A phenylalanine in a glycine-rich loop marks the binding site on the target, a luciferase domain-containing protein from the Terrabacteria group. The site also includes strands bearing arginines and histidines.

Target sequence: MPPLEDAWKARRKARRRARMNRELLESLEGEVLGWPGVVGERGDGITVYRYGRRQIGHVHHDGVADLPFPREVHERLVSEGRAEPHRGGFRGVVSYRLRSPEDVPGAVALFRMGYERARAAAERRAAGQG

Starting minibinder, 94 residues: GLSVDEKIYLAFAKAYKEQKKGKGPTFAEVYNDLELNKALKERVKELVEEEYPEIKLDDADYEIIVQQFLEDILDAPGMTPDEYLKAKLKEILQ

Folding the sequences together gives this model.
């Protein structure tokens, strides 16, 4: 059985990690919610960002962002080290872990790519193509 | 009467066809229809739980699958909506 000192040390580490996650997610959200037409919906342990009703991505409160991209974009992002394959095996989604403040710009860039794609898709649907 | 699945898929196909005639809801309105999206999400969840029980997805992931299905429906070559959905799931989950 670990001593009380070890239990307290583990609790302090967990609180510090939780505070860091919160700060990183707040930084990311501050950028993403500033984009015209973007709304966020906070759920249990997750926040979903949408343009209209189209999801541009979501962030788990443990610090992982998941974003949908077409297969060729997904493959390029992963091969370039800009994102990881989805941890659940969903090939239409990339994952990105925020571990420190220096990760925030990379996450913002991925969400920006998703946002611009969502706007373009919405414009094509509104144009009617038919 | 028609099953829930049949009602959902017929509404989408009808709206697409009627949009080309300048009638009914726009394609964007069908794409953004809350009840259609919700019903499709429930169907996707049923299929994933049945055919891919090892894959763990959250509600936000299911939303993405529905979104991708609706964006790709124009390329569905003569399949029923349910057949196309199963083919789509095989593509993105295998």
């Amino acid at each position: 059985m670990p001593p009380l000192e070890d239990a307290w040390k583990a609790r302090r580490k967990a609180r510090r990690r939780a505070r860091m996650n919160r700060e990183l997610l707040e930084s990311l959200e501050g950028e993403v919610l500033g984009w015209p037409g973007v709304v966020g919906e906070r759920g249990d342990g997750i926040t979903v960002y949408r343009y209209g009703r189209r999801q541009i991505g979501h962030v788990h409160h443990d610090g992982v962002a998941d974003l949908p991209f077409p297969r060729e974009v997904h493959e390029r992002l992963v091969s370039e080290g800009r994102a990881e394959p989805h941890r659940g095996g969903f090939r239409g989604v990339v994952s990105y872990r925020l571990r420190s403040p220096e990760d925030v710009p990379g996450a913002v860039a991925l969400f920006r790519m998703g946002y611009e794609r969502a706007r373009a898709a919405a414009e094509r649907r509104a144009a009617g193509q038919g | 009467g028609l099953s829930v699945d049949e009602k959902i898929y017929l509404a989408f196909a009808k709206a697409y066809k009627e949009q080309k005639k300048g009638k009914g809801p726009t394609f964007a309105e069908v794409y953004n229809d809350l009840e259609l999206n919700k019903a499709l999400k429930e169907r996707v969840k049923e299929l994933v739980e049945e055919e891919y029980p090892e894959i763990k997805l959250d509600d936000a992931d299911y939303e993405i699958i529905v979104q991708q299905f609706l964006e790709d429906i124009l390329d569905a070559p003569g399949m029923t909506p349910d057949e196309y959905l199963k083919a789509k799931l095989k593509e993105i989950l295998q």

Every structure and every effect on binding described here comes from a computer prediction of the complex, and none is measured. At the start, binder helix 4 lies against the target strands and Phe90, while helix 2 meets target Arg125. All replacements are in the binder, each made on the current lead.

## Round 1

With p.Pro25Val + p.Ile64Met + p.Asp72Pro, predicted binding is improved, and the design becomes the current lead. On helix 4, Ile64 rests against target Gln55, Pro68, Phe90 and Val93. Methionine gives up Phe90 but reaches target His58, Asp66 and Leu67. The pose shifts, bringing binder Val4 and Asp5 onto Phe90. Positions 25 and 72 make no lasting contact, so the longer, flexible methionine is the likely, though not isolated, cause.

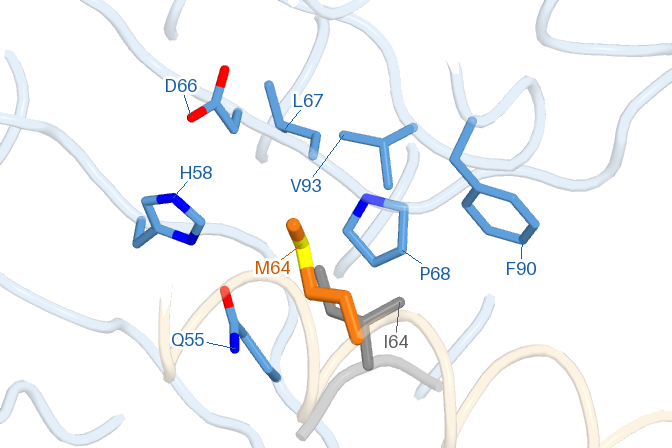
p.Ile64Met, with the old side chain gray, the new one orange, and target residues including His58, Pro68 and Phe90 blue. Throughout, dashed lines are the polar contacts of just the one model drawn; the text counts only contacts that most of the models share.

## Round 2

The helix 4 set p.Asp61Ser + p.Met64Phe + p.Gln67Lys comes out far behind in the prediction, without a reliable pose. In the current lead, Asp61 hydrogen-bonds to target His86 and Gln67 to the target Gln55 backbone. Disturbing these bonds, or placing lysine beside target Arg54, may contribute.

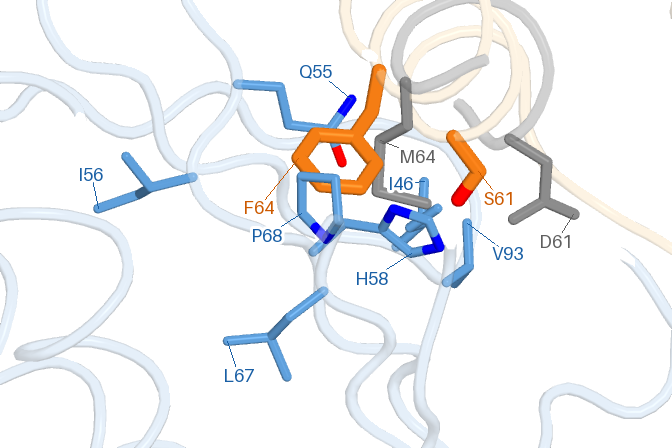
p.Met64Phe + p.Asp61Ser, laid onto the earlier pose near target Gln55, His58 and Pro68.

## Round 3

For p.Glu63Gln + p.Met64Tyr + p.Ile65Met, predicted binding is sharply reduced and the binder's placement is uncertain. Neutral glutamine cannot keep Glu63's salt bridge to target Arg50, and rigid tyrosine may fit poorly where methionine bends.

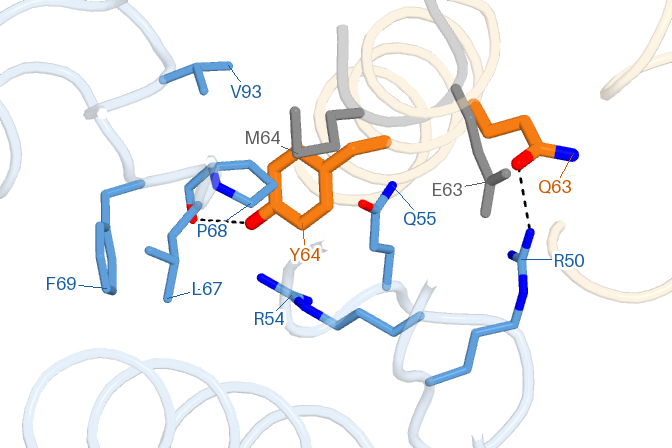
p.Met64Tyr + p.Glu63Gln beside target Arg50, Gln55 and Pro68.

## Round 4

The combination p.Val4Ser + p.Asp5Gln + p.Asn32Glu falls far behind in the prediction. On helix 1, Ser4 loses valine's contact with target Gly89, and Gln5 loses aspartate's salt bridge to target Arg91. A new bridge from Glu32 to target Arg125 apparently does not compensate.

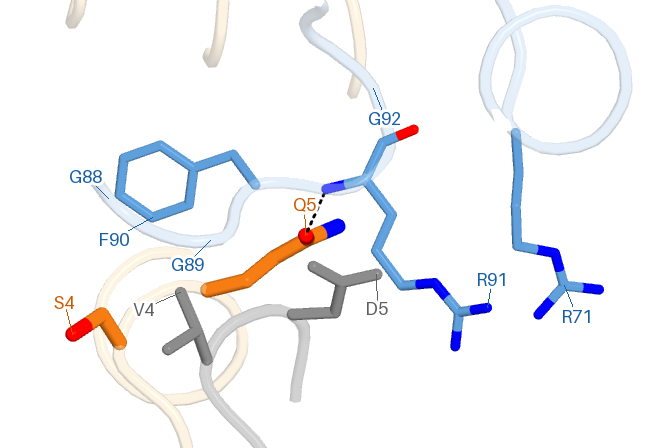
p.Asp5Gln + p.Val4Ser beside target Gly89, Phe90 and Arg91.

## Round 5

After p.Glu51Phe + p.Met64Ile + p.Asp75Asn, predicted binding is greatly reduced. Isoleucine resumes its original contacts, the pose shifts, and binder Val4 and Asp5 leave target Phe90. This supports a role for methionine, although Asn75 also loses aspartate's salt bridge to target Arg124.

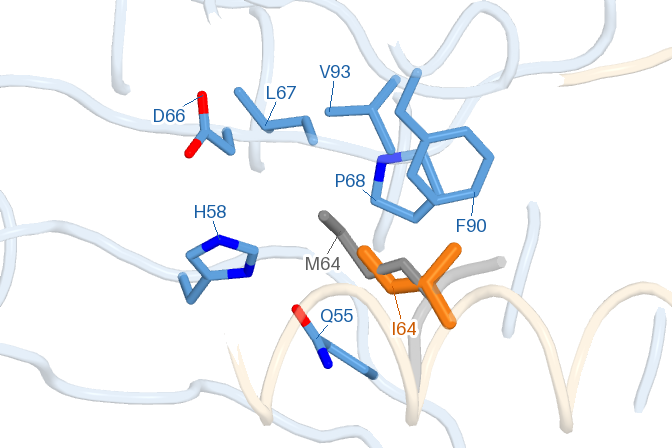
p.Met64Ile among target His58, Pro68, Phe90 and Val93.

## Round 6

The variant p.Asp5Tyr + p.Tyr31Thr + p.Ala60Ser + p.Phe69Ile trails far behind in the prediction and yields no dependable complex. Binder Asp5 and Phe69 both touch target Phe90 in the current lead, while Ala60 sits against target His58, so both patches may be disturbed.

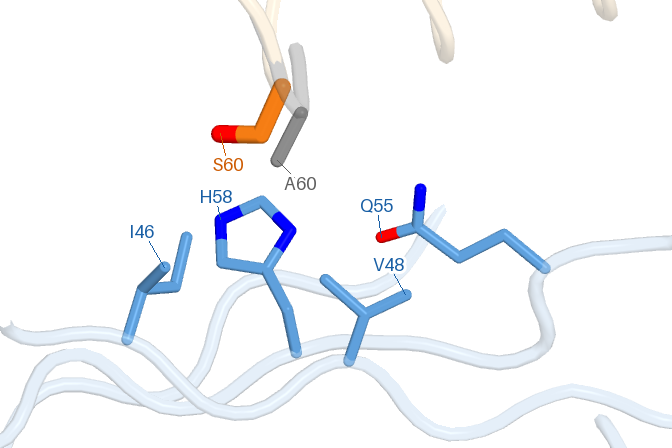
p.Ala60Ser near target Gln55 and His58.

## Round 7

With p.Asp5Asn + p.Ile55His + p.Gln67Asn + p.Gln68Trp, predicted binding is much reduced and the pose is unresolved. Binder Gln68 hydrogen-bonds to the backbone of target Phe69 and Gly92, an arrangement bulky tryptophan probably cannot copy. Asn5 also lacks the charge that pairs with target Arg91.

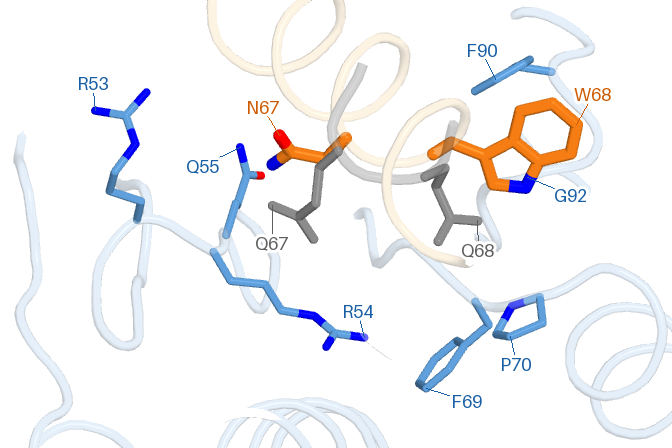
p.Gln68Trp + p.Gln67Asn near target Gln55, Phe69 and Gly92.

## Round 8

The set p.Tyr31Gln + p.Lys56Tyr + p.Asp75Leu comes out far behind in the prediction, with no trustworthy placement. Binder Tyr31 and Lys56 only graze the target, so the clearest chemical loss is Asp75's salt bridge to target Arg124.

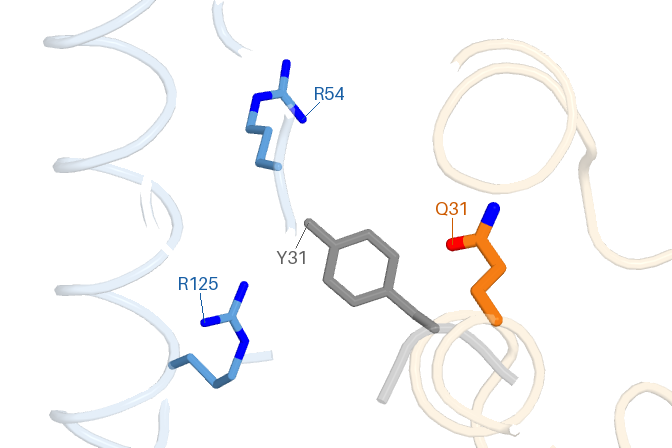
p.Tyr31Gln near target Arg54 and Arg125.

## Round 9

Under p.Ile55Ser + p.Lys56Thr + p.Ala60Tyr + p.Glu63His, predicted binding is steeply reduced, and no clear pose emerges. Tyrosine may crowd alanine's place against target His58, and histidine removes the negative charge facing target Arg50.

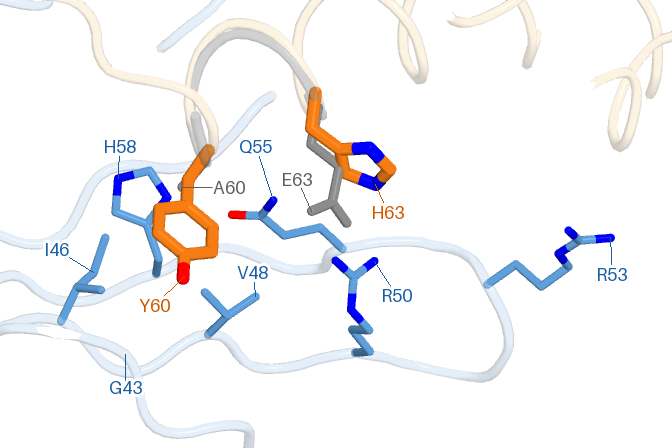
p.Ala60Tyr + p.Glu63His near target Arg50, Gln55 and His58.

## Round 10

The replacements p.Asn32Tyr + p.Phe69Val + p.Leu74Ile put the design far behind in the prediction. On helix 4, Val69 loses phenylalanine's contact with target Phe90, and Ile74 loses leucine's with target Arg125, plausibly through shorter reach. Tyr32 leans on target Arg53 in place of a backbone hydrogen bond.

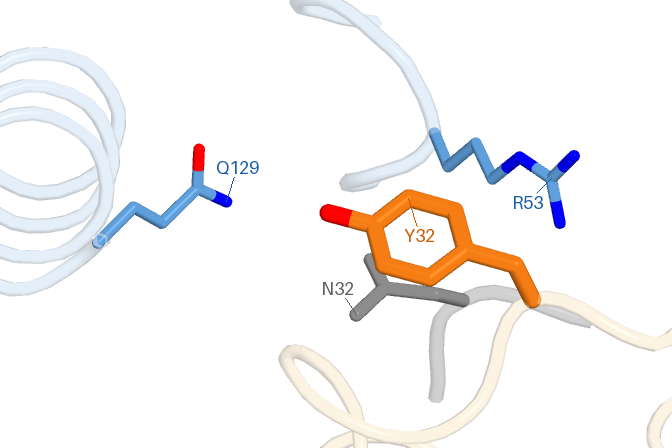
p.Asn32Tyr beside target Arg53 and Gln129.

## Round 11

The variant p.Gln19Met + p.Leu57Met + p.Asp82Glu comes out ahead in the prediction and is carried forward. Loop residue Met57 brushes target His86 and Gly88, as leucine does, and now also Arg87, which gains a hydrogen bond from the binder's Lys56 backbone. Positions 19 and 82 have no stable target contact, so a better-seated loop is a possible explanation.

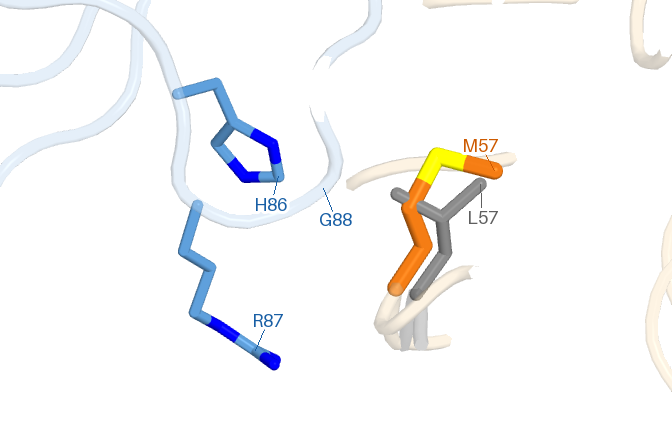
p.Leu57Met beside target His86, Arg87 and Gly88.

## Round 12

With p.Val4Ala + p.Asp58Lys + p.Leu74Met + p.Leu93Glu, predicted binding is reduced. The smaller Ala4 keeps target Gly89 but no longer reaches Phe90, and the new bond to target Arg87 disappears. The other replaced positions have little or no contact.

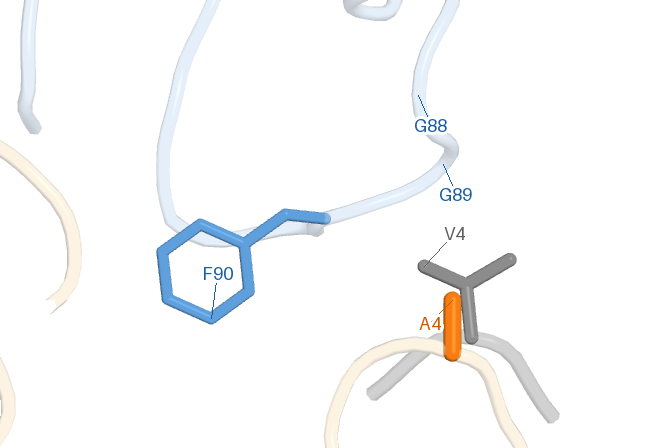
p.Val4Ala beside target Gly88, Gly89 and Phe90.

## Round 13

The set p.Leu34Asn + p.Met64Gln + p.Gln68Asn + p.Glu91Gly comes out behind in the prediction. Gln64 hydrogen-bonds to target Gln55, His58 and the Asp66 backbone, but these bonds may not repay the cost of burying a polar group. Asn68 also loses glutamine's packing against target Pro68.

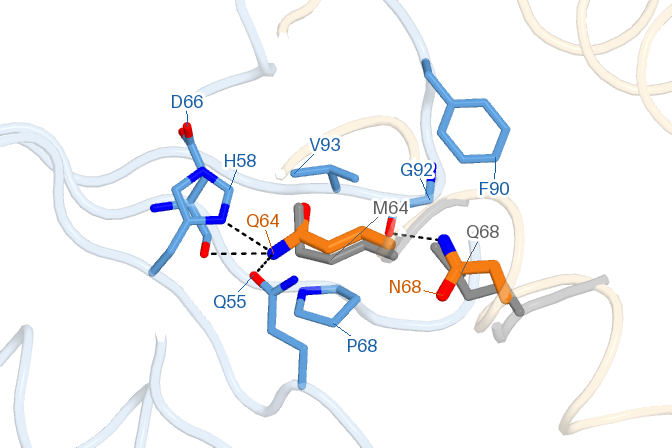
p.Met64Gln + p.Gln68Asn among target Gln55, His58, Pro68 and Gly92.

## Round 14

After p.Leu10Ile + p.Lys23Leu + p.Glu51Tyr + p.Glu63Asp, predicted binding is improved, and all four replacements join the current lead. The shorter Asp63 keeps glutamate's salt bridge to target Arg50 and hydrogen bond to target Gln55. The others, on helices 1 and 3, make no persistent target contact. Binder Leu74 settles against target Arg125 while some contacts elsewhere lapse, so the contacts leave the gain unexplained.

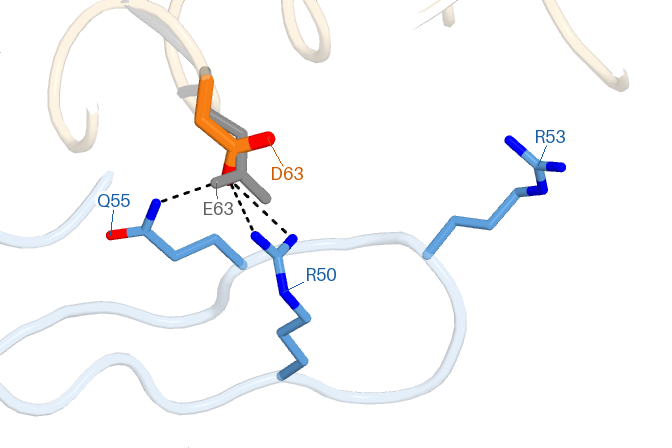
p.Glu63Asp beside target Arg50, Arg53 and Gln55.

## Round 15

For p.Met64Phe + p.Ile65Ala + p.Glu71Gln, predicted binding is greatly reduced. Phenylalanine adds contact with target Gly57 and Leu67, but wider contact need not mean a better fit. Ala65 offers target Phe90 less surface, and Gln71 turns a salt bridge with target Arg54 into a hydrogen bond.

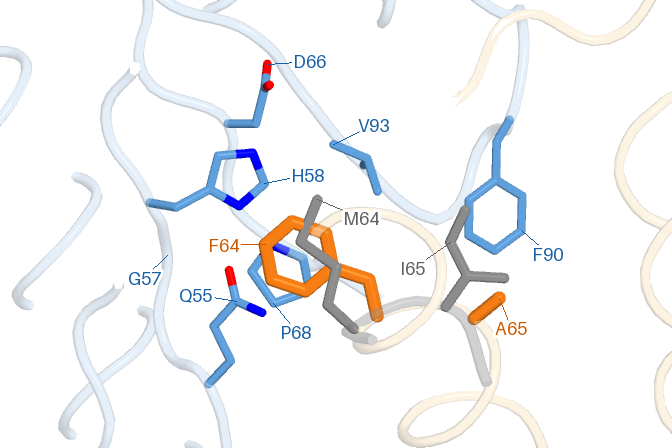
p.Met64Phe + p.Ile65Ala among target Gly57, His58, Pro68 and Phe90.

## Round 16

The combination p.Val4Gln + p.Met57Thr + p.Ala60Leu + p.Asp63Glu lands far behind in the prediction. Leu60 touches target Gly88 instead of alanine's partners, Gln55 and His58, suggesting it is too large for that spot. Gln4 exchanges valine's packing on target Gly89 and Phe90 for a hydrogen bond to the Gly88 backbone.

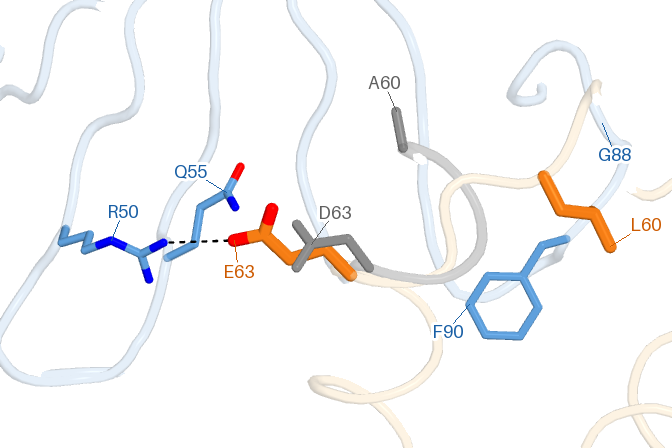
p.Ala60Leu + p.Asp63Glu near target Arg50, Gln55 and Gly88, with the old binder laid onto the new pose.

## Round 17

With p.Asn32Asp + p.Asp58Asn + p.Asp63Glu, predicted binding is reduced. Each replaced position keeps its contacts, so the cause may be indirect: binder Val4 and Ile8 come off target Phe90, and Leu74 off target Arg125.

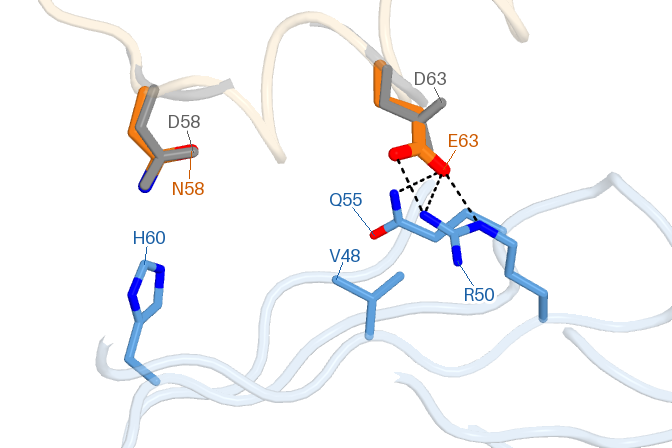
p.Asp63Glu + p.Asp58Asn near target Arg50, Gln55 and His60.

## Round 18

The variant p.Asp5Ala + p.Met57Leu + p.Met64Glu + p.Ile65Val comes out far behind in the prediction and cannot be placed reliably. Glu64 would bring a negative charge beside target Asp66, and Ala5 and Val65 shorten side chains that rest on target Phe90.

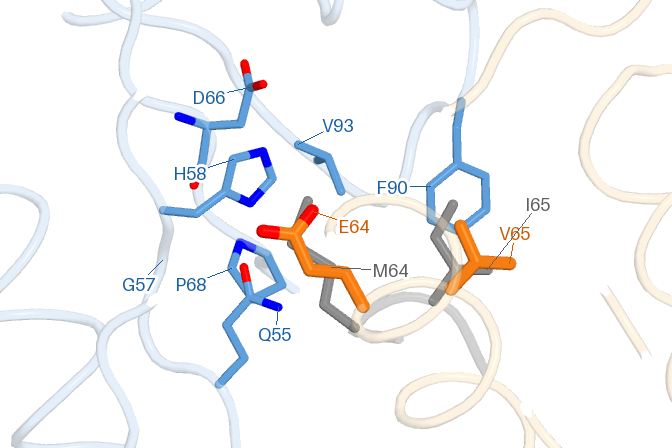
p.Met64Glu + p.Ile65Val among target His58, Asp66 and Phe90.

## What the predictions favor

The best design is that of round 14, which also carries the replacements from rounds 1 and 11. Its predicted binding is greatly improved over the start, and its interface is modelled with confidence.

Final sequence: GLSVDEKIYIAFAKAYKEMKKGLGVTFAEVYNDLELNKALKERVKELVEEYYPEIKMDDADYDMIVQQFLEPILDAPGMTPEEYLKAKLKEILQ

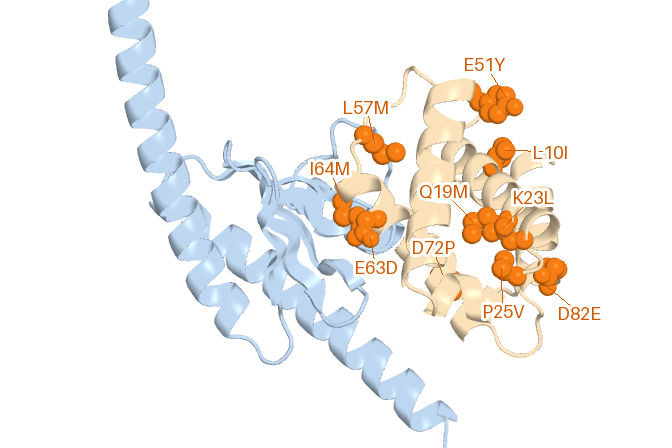
The final complex, with the target pale blue, the binder pale orange and side chains that differ from the start as orange spheres.

No replacement is tested alone, so these preferences are inferences. The predictions favor an interface built on binder helix 4, with flexible, nonpolar methionine at 64 against target Gln55, His58, Asp66, Pro68 and Val93. Nearby, they favor a small alanine at 60 and a glutamine at 68 that bonds to the target backbone. Target Phe90 is best surrounded, here by binder Val4, Asp5, Ile8, Ile65 and Phe69.

Acidic side chains suit the target's arginines: binder Asp63, Glu71 and Asp75 pair with target Arg50, Arg54 and Arg125, respectively, and Leu74 adds packing on Arg125. The predictions argue against aromatic, branched or polar residues at 64, anything larger than alanine at 60, neutralizing those acids, and trimming the side chains around target Phe90.